# Substitutions in a minibinder against an HMA domain-containing protein

## The starting design

The starting design is a helical minibinder of 86 residues. Its target is an HMA domain-containing protein from Pseudomonadota, and the sequence used may be just one domain of that protein.

Starting design: SLMRKARVIELLARAYYYFEEYRRTRDSEVFRAFNRTAQRLVAVMGVSEDDYVRAIRKLGYPPNLEAMMRNNLIVLRRFALRVLNQ

Target: MEILELNVQGMRCGACVKHVTKALMSVPGVAHVDVDLENGRAKVRADLQAGSESLIAALASEDYPATVVSIDDAAAPPKAGGCDSGSGSNSGCCCR

Co-folded model of the target and the binder:
């Protein structure tokens, strides 16, 4: 499950938010959509096999050009700047 | 009906109130209240979301949130006048 943040252009009213929400929810694997009209952003929680391009295509077909700002794993642990308590895992840990 | 017309007038006036409050305060909660009021007004007027979006798009892309709200008021007033003149 991933959390994607998109920059969405063309939203000019509350009805636009509904159109964007419907378009994003139509993509298979999308679980939740939160649209921020004030900042022109959408946060999408989804398990996408086709990646973010399916979201961008759905929005573009509705005349809402969008770009990906970030993609995060919803359950990913924070990355430490070094090994906090020595080795946390075998090959994934910094050797400091 | 007369009830519907009264509701349209009330919601339009409320949208103008929130616009002026936003200009003074730049408060995100006021911006959200404006948008909720606008959506309710569109529904009460019986204007389809597609028609509303089409009318909004004809005004061009607003350079900021204040201009966005102003464009919405232009379109809301236009549709409201049609309802009120029936």
């Amino acid at each position: 499950m991933e959390i994607l943040e998109l920059n969405v252009q063309g939203m000019r009213c509350g009805a636009c938010v509904k159109h964007v929400t419907k378009a994003l929810m139509s993509v298979p694997g999308v679980a939740h959509v939160d649209v921020d009209l004030e900042n022109g952003r959408a946060k999408v929680r989804a398990d996408l096999q086709a990646g973010s391009e399916s979201l961008i295509a759905a929005l573009a077909s509705e005349d809402y050009p969008a770009t990906v700002v970030s993609i995060d794993d919803a359950a990913a642990p924070p990355k430490a700047g070094g090994c906090d308590s020595g080795s946390g895992s075998n090959s994934g840990c910094c050797c400091r | 009906s007369l009830m519907r017309k009264a509701r349209v007038i009330e919601l339009l006036a409320r949208a103008y109130y929130y616009f002026e409050e936003y200009r003074r305060t730049r408060d995100s909660e006021v911006f959200r209240a404006f948008n909720r009021t606008a959506q309710r007004l569109v529904a009460v007027m019986g204007v389809s979301e597609d028609d509303y979006v089409r009318a909004i798009r004809k005004l061009g892309y607003p350079p900021n949130l204040e201009a966005m709200m102003r464009n919405n008021l232009i379109v809301l007033r236009r549709f409201a006048l049609r309802v009120l003149n029936q």

All structures and outcomes here express how a computational model sees the interface, and none is a laboratory measurement.

On binder helix 2, S28, F31 and R32 gather around target E38, while Q39 rests against target G14. Helix 3 runs past target A15, C16, K18 and H19 and reaches R12 and D63. The following loop and helix 4 also meet target R12. Each trial makes one substitution in the reference, meaning the best design so far.

## Trial 1: M68S

For M68S, predicted binding to the target is lower. Binder M68, on helix 4, lies against target R12 and L37, whereas the serine variant cannot be placed with confidence. A short polar side chain probably cannot replace methionine's nonpolar reach.

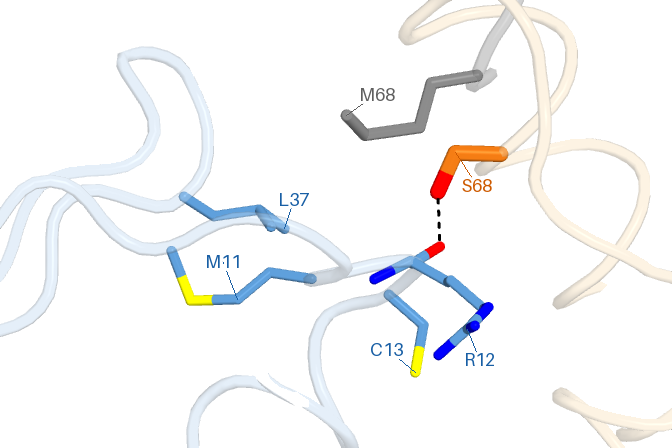
M68S beside target M11, R12, C13 and L37, with the old side chain gray, the new one orange and target residues blue. The close-ups each come from a single predicted structure, whose polar contacts are dashed; the text follows the consensus of the predictions, so the two can differ.

## Trial 2: N72A

Carrying N72A, the modelled complex appears less stable than the reference. Binder N72, also on helix 4, hydrogen-bonds to the backbone of target R12 and touches C13. Alanine's side chain cannot make that bond, which may be why no reliable arrangement emerges.

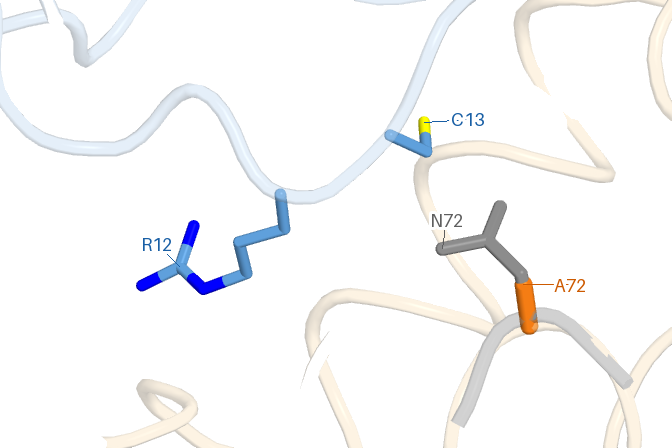
N72A beside target R12 and C13.

## Trial 3: Q39W

With Q39W in place, the target is predicted to be engaged worse than by the reference. Binder Q39 lies against target G14, and the variant's position is uncertain. Glycine allows a close approach, so there may be too little room for a bulky indole ring.

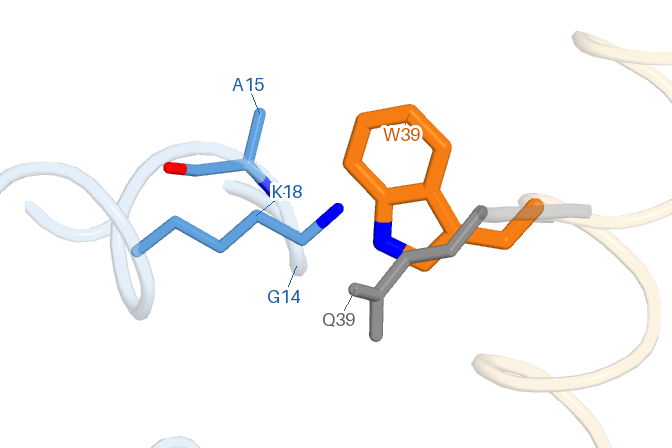
Q39W near target G14, A15 and K18.

## Trial 4: R57K

Carrying R57K, the binder is expected to attach with about equal firmness. Binder R57, on helix 3, forms a salt bridge with target D63, packs against it and hydrogen-bonds to its backbone. Lysine retains only the salt bridge there and leans on target R12, suggesting that the positive charge does much of the work. The reference keeps R57.

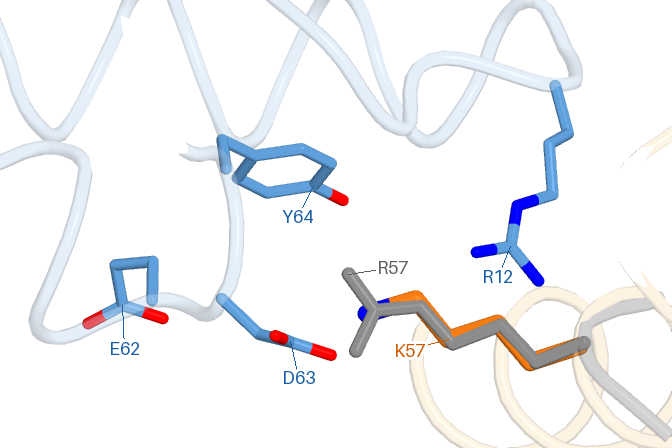
R57K among target R12, E62, D63 and Y64.

## Trial 5: Y61P

For Y61P, predicted binding is higher. Binder Y61, in the loop between helices 3 and 4, contacts target G10 and R12, while proline only grazes R12. The contacts do not explain the gain, though proline's restricted backbone may steady the loop. This variant becomes the reference.

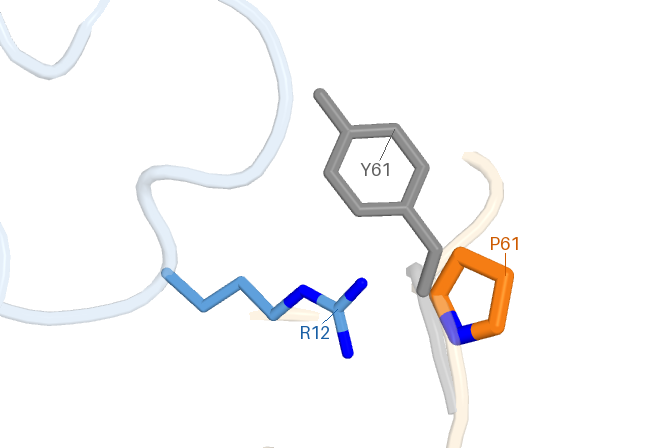
Y61P beside target R12, with the Y61 binder laid onto the variant's pose.

## Trial 6: L65F

Carrying L65F, the modelled complex appears far less stable than the reference. Binder L65, on helix 4, sits against target E38, and with phenylalanine the model finds no dependable fit. Both side chains are hydrophobic, so the likely difficulty is the ring's size and shape.

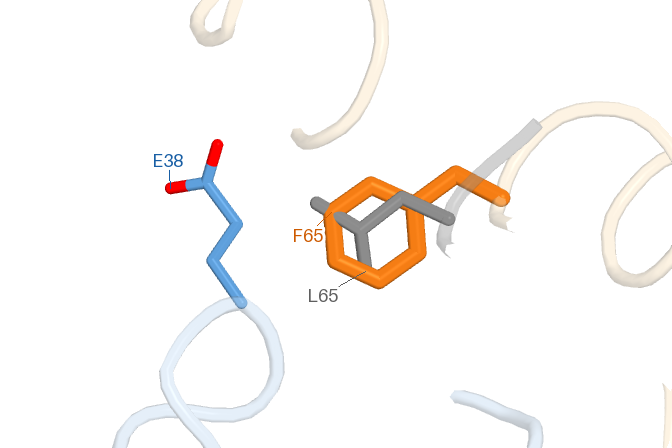
L65F beside target E38.

## Trial 7: M68E

With M68E in place, predicted engagement is far worse than with the reference. Methionine's packing against target R12 and L37 gives way to an uncertain placement. Although glutamate could in principle pair with arginine, this result and M68S together suggest that the site needs nonpolar surface.

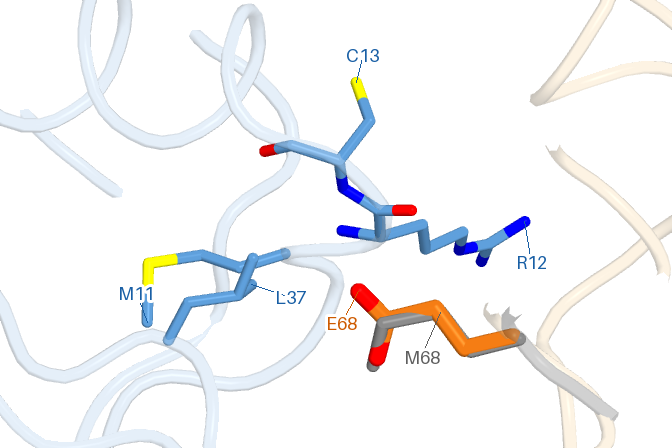
M68E laid onto the earlier design's pose, with target M11, R12, C13 and L37.

## Trial 8: V53E

Carrying V53E, the binder is predicted to attach about as firmly as before. Binder V53, on helix 3, nestles against target A15, C16 and H19. Glutamate keeps the C16 contact and hydrogen-bonds to target H19 and Y64. Meanwhile, binder I56 gains contact with target C13, and binder D50 loses its hydrogen bond to target H19. Gains and losses seem to cancel, and V53 stays.

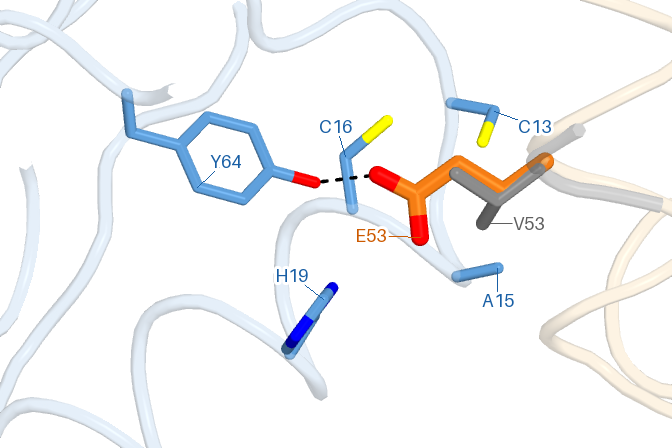
V53E among target C13, A15, C16, H19 and Y64.

## Trial 9: Q39D

For Q39D, computed binding is higher. Aspartate rests on target G14 just as glutamine does, so the contacts alone offer no explanation. One possibility is that a short, negative side chain suits the partial positive charge at the start of the target helix, with target K18 nearby. The reference now carries Y61P and Q39D.

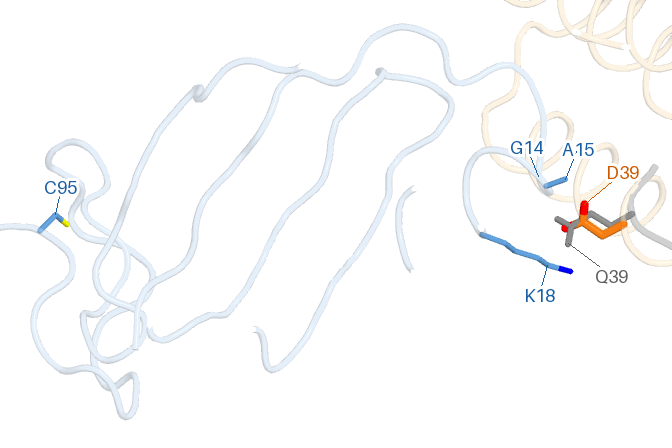
Q39D with target G14, A15, K18 and C95.

## Trial 10: V53S

Carrying V53S, the modelled complex appears less stable than the reference. Where valine fits against target A15, C16 and H19, serine merely brushes C13 and A15. Binder R57 also loses its hydrogen bond to the target D63 backbone and sits near the like charge of target R12. Serine seems to surrender packing without glutamate's compensating bonds.

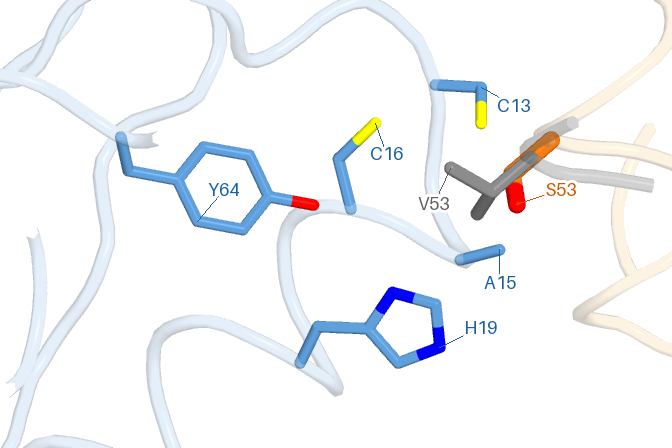
V53S among target C13, A15, C16, H19 and Y64.

## Trial 11: N72F

With N72F in place, the target is predicted to be engaged far worse than by the reference. Phenylalanine cannot reproduce asparagine's hydrogen bond to the target R12 backbone, and the complex has no trustworthy geometry. Alanine lacks that bond too, but the ring may add crowding.

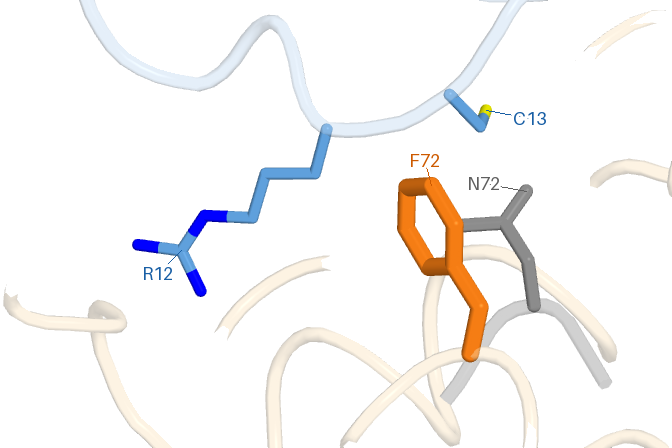
N72F beside target R12 and C13.

## Trial 12: V53M

Carrying V53M, the binder is expected to attach far less firmly. Valine's fit against target A15, C16 and H19 is replaced by an arrangement too doubtful to interpret. Length alone cannot be the reason, since glutamate is tolerated. Perhaps a longer side chain must pay for its place with hydrogen bonds.

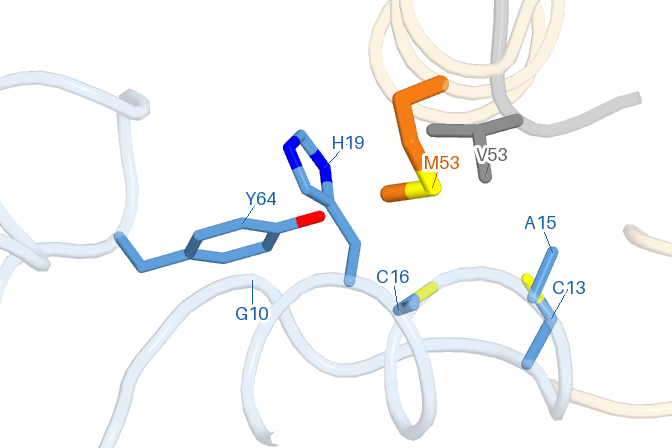
V53M among target G10, C13, A15, C16, H19 and Y64.

## Trial 13: I56V

For I56V, predicted binding is lower. Both side chains at this helix 3 position contact target R12. In the variant, binder R57 even adds packing against R12 and hydrogen bonds to it and to the target G10 backbone. The contacts leave the decline unexplained, though the smaller valine may fill the space less well.

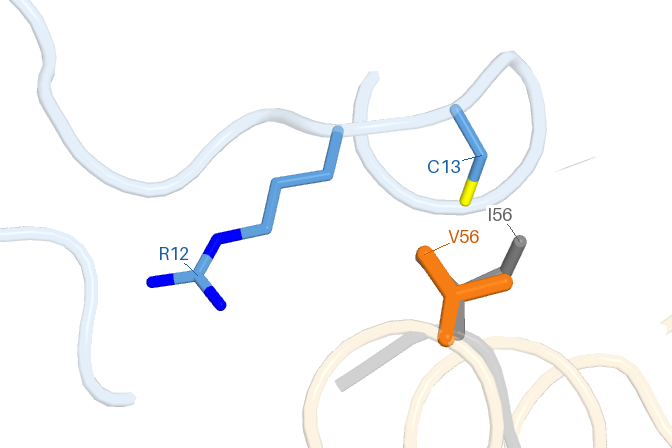
I56V beside target R12 and C13.

## Trial 14: S28K

Carrying S28K, the computed complex appears less stable than the reference. Binder S28 hydrogen-bonds to target E38, whereas lysine lies against it without forming a salt bridge. Opposite charges need suitable geometry to pair, and lysine may be too long here.

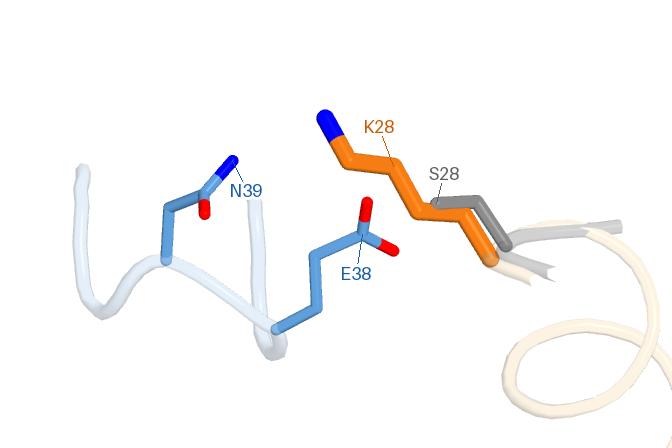
S28K beside target E38 and N39.

## Trial 15: D39H

With D39H in place, modelled engagement is far worse than with the reference. Histidine gives up aspartate's contact with target G14 and scarcely reaches K18, while binder M68 loses target L37. Like the tryptophan result, this suggests that rings fit poorly here, and losing the negative charge may add to the cost.

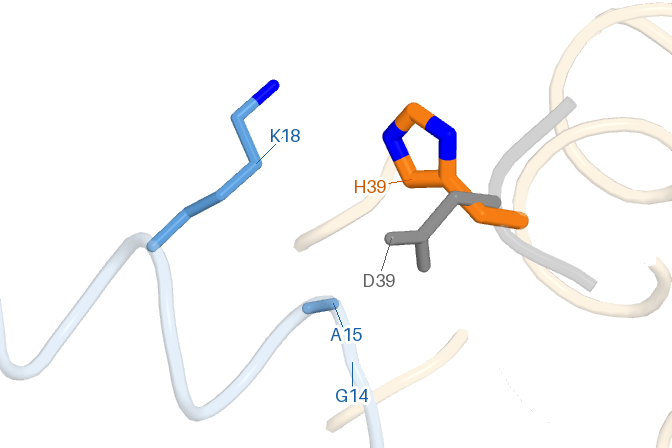
D39H near target G14, A15 and K18.

## Trial 16: R32K

Carrying R32K, the binder is predicted to attach with roughly equal firmness. Binder R32 forms a salt bridge with target E38, but lysine makes no lasting contact with the target. That bridge apparently contributes little, as is common for charge pairs exposed to water. The reference keeps R32.

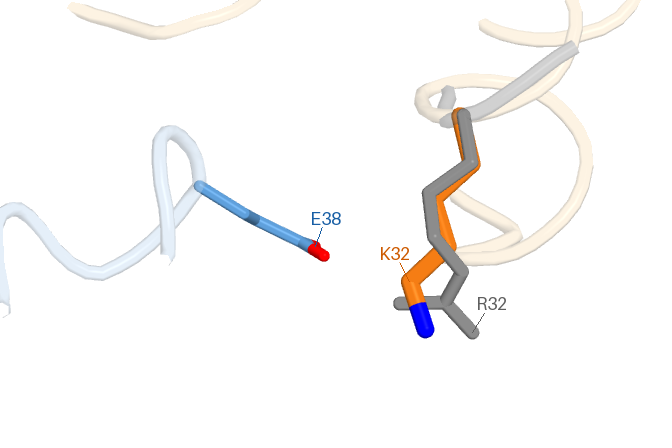
R32K beside target E38.

## Trial 17: E49W

For E49W, computed binding is lower. Binder E49, on helix 3, touches target A15 and forms a salt bridge with K18. Tryptophan lies against both, and binder I56 gains contact with target C13. The added packing apparently fails to make up for the lost charge pair.

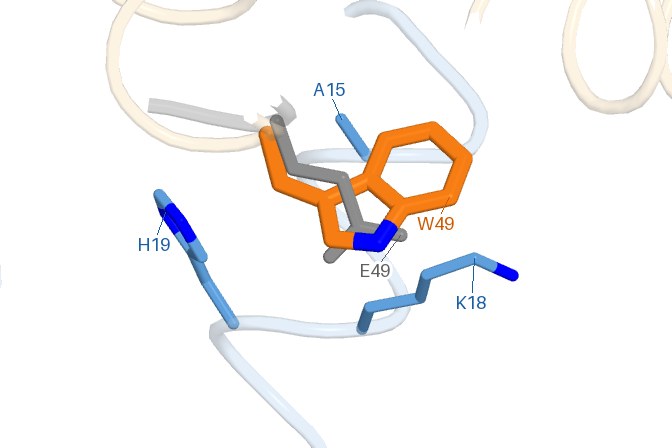
E49W near target A15, K18 and H19.

## Trial 18: F31Y

Carrying F31Y, the modelled complex appears far less stable than the reference. Binder F31 presses against target L37 and E38, and the tyrosine variant cannot be positioned reliably. Tyrosine adds only a hydroxyl, which may clash or be buried without a hydrogen-bonding partner.

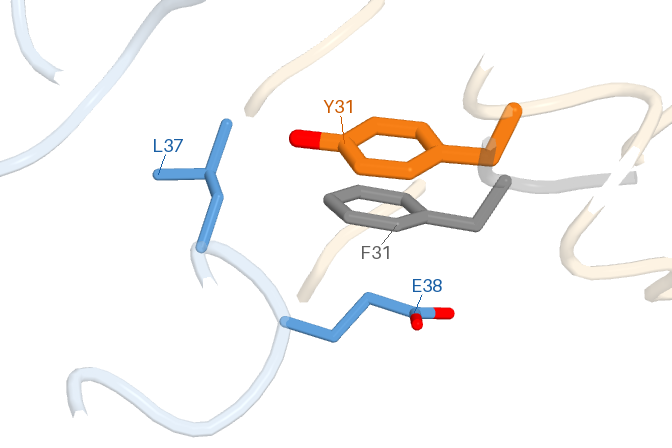
F31Y beside target L37 and E38.

## Trial 19: N35V

With N35V in place, the target is predicted to be engaged better than by the reference. Binder N35, on helix 2, only skims target G14 and L37, whereas valine settles against L37. Binder E49 also gains a salt bridge with target K22, and binder I56 reaches target C13. A nonpolar side chain is plausibly a better neighbor for leucine than an amide is. The substitution is kept.

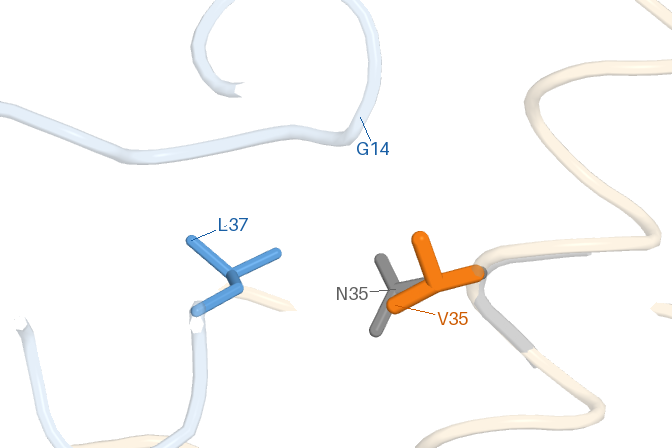
N35V beside target G14 and L37.

## The resulting design

The best design overall carries Y61P, Q39D and N35V. Its predicted binding is far better than that of the starting design, and its interface is modelled with confidence.

Final design: SLMRKARVIELLARAYYYFEEYRRTRDSEVFRAFVRTADRLVAVMGVSEDDYVRAIRKLGPPPNLEAMMRNNLIVLRRFALRVLNQ

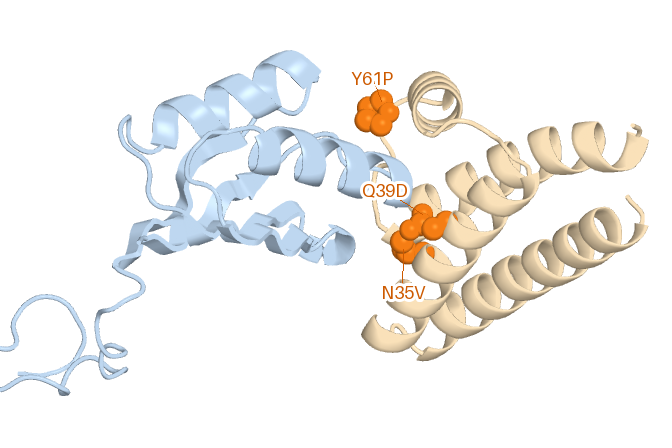
The whole final complex, with the target pale blue, the binder pale orange and side chains that differ from the start as orange spheres.

## What this target wants from a binder

The predictions favor closely fitted nonpolar side chains around target L37 and E38, supplied by binder F31, V35, L65 and M68. On helix 3, they favor V53 against target A15, C16 and H19, although glutamate does about as well, and isoleucine over valine at 56 beside target R12. Proline is preferred to tyrosine at binder loop position 61.

Among the binder's polar residues, the predictions favor N72 for its hydrogen bond to the target R12 backbone and S28 for its bond to target E38. They also favor a short acidic side chain at 39 beside target G14, and glutamate at 49 facing target K18 and K22. Arginine and lysine serve about equally at binder 57, opposite target D63, and at binder 32.

The changes predicted to cost most are rings at binder 39 and 72, phenylalanine at 65, methionine at 53, glutamate at 68 and an added hydroxyl at 31. Serine at 53 or 68 is also best avoided, as is trading the polar contacts at 28 and 49 for packing alone.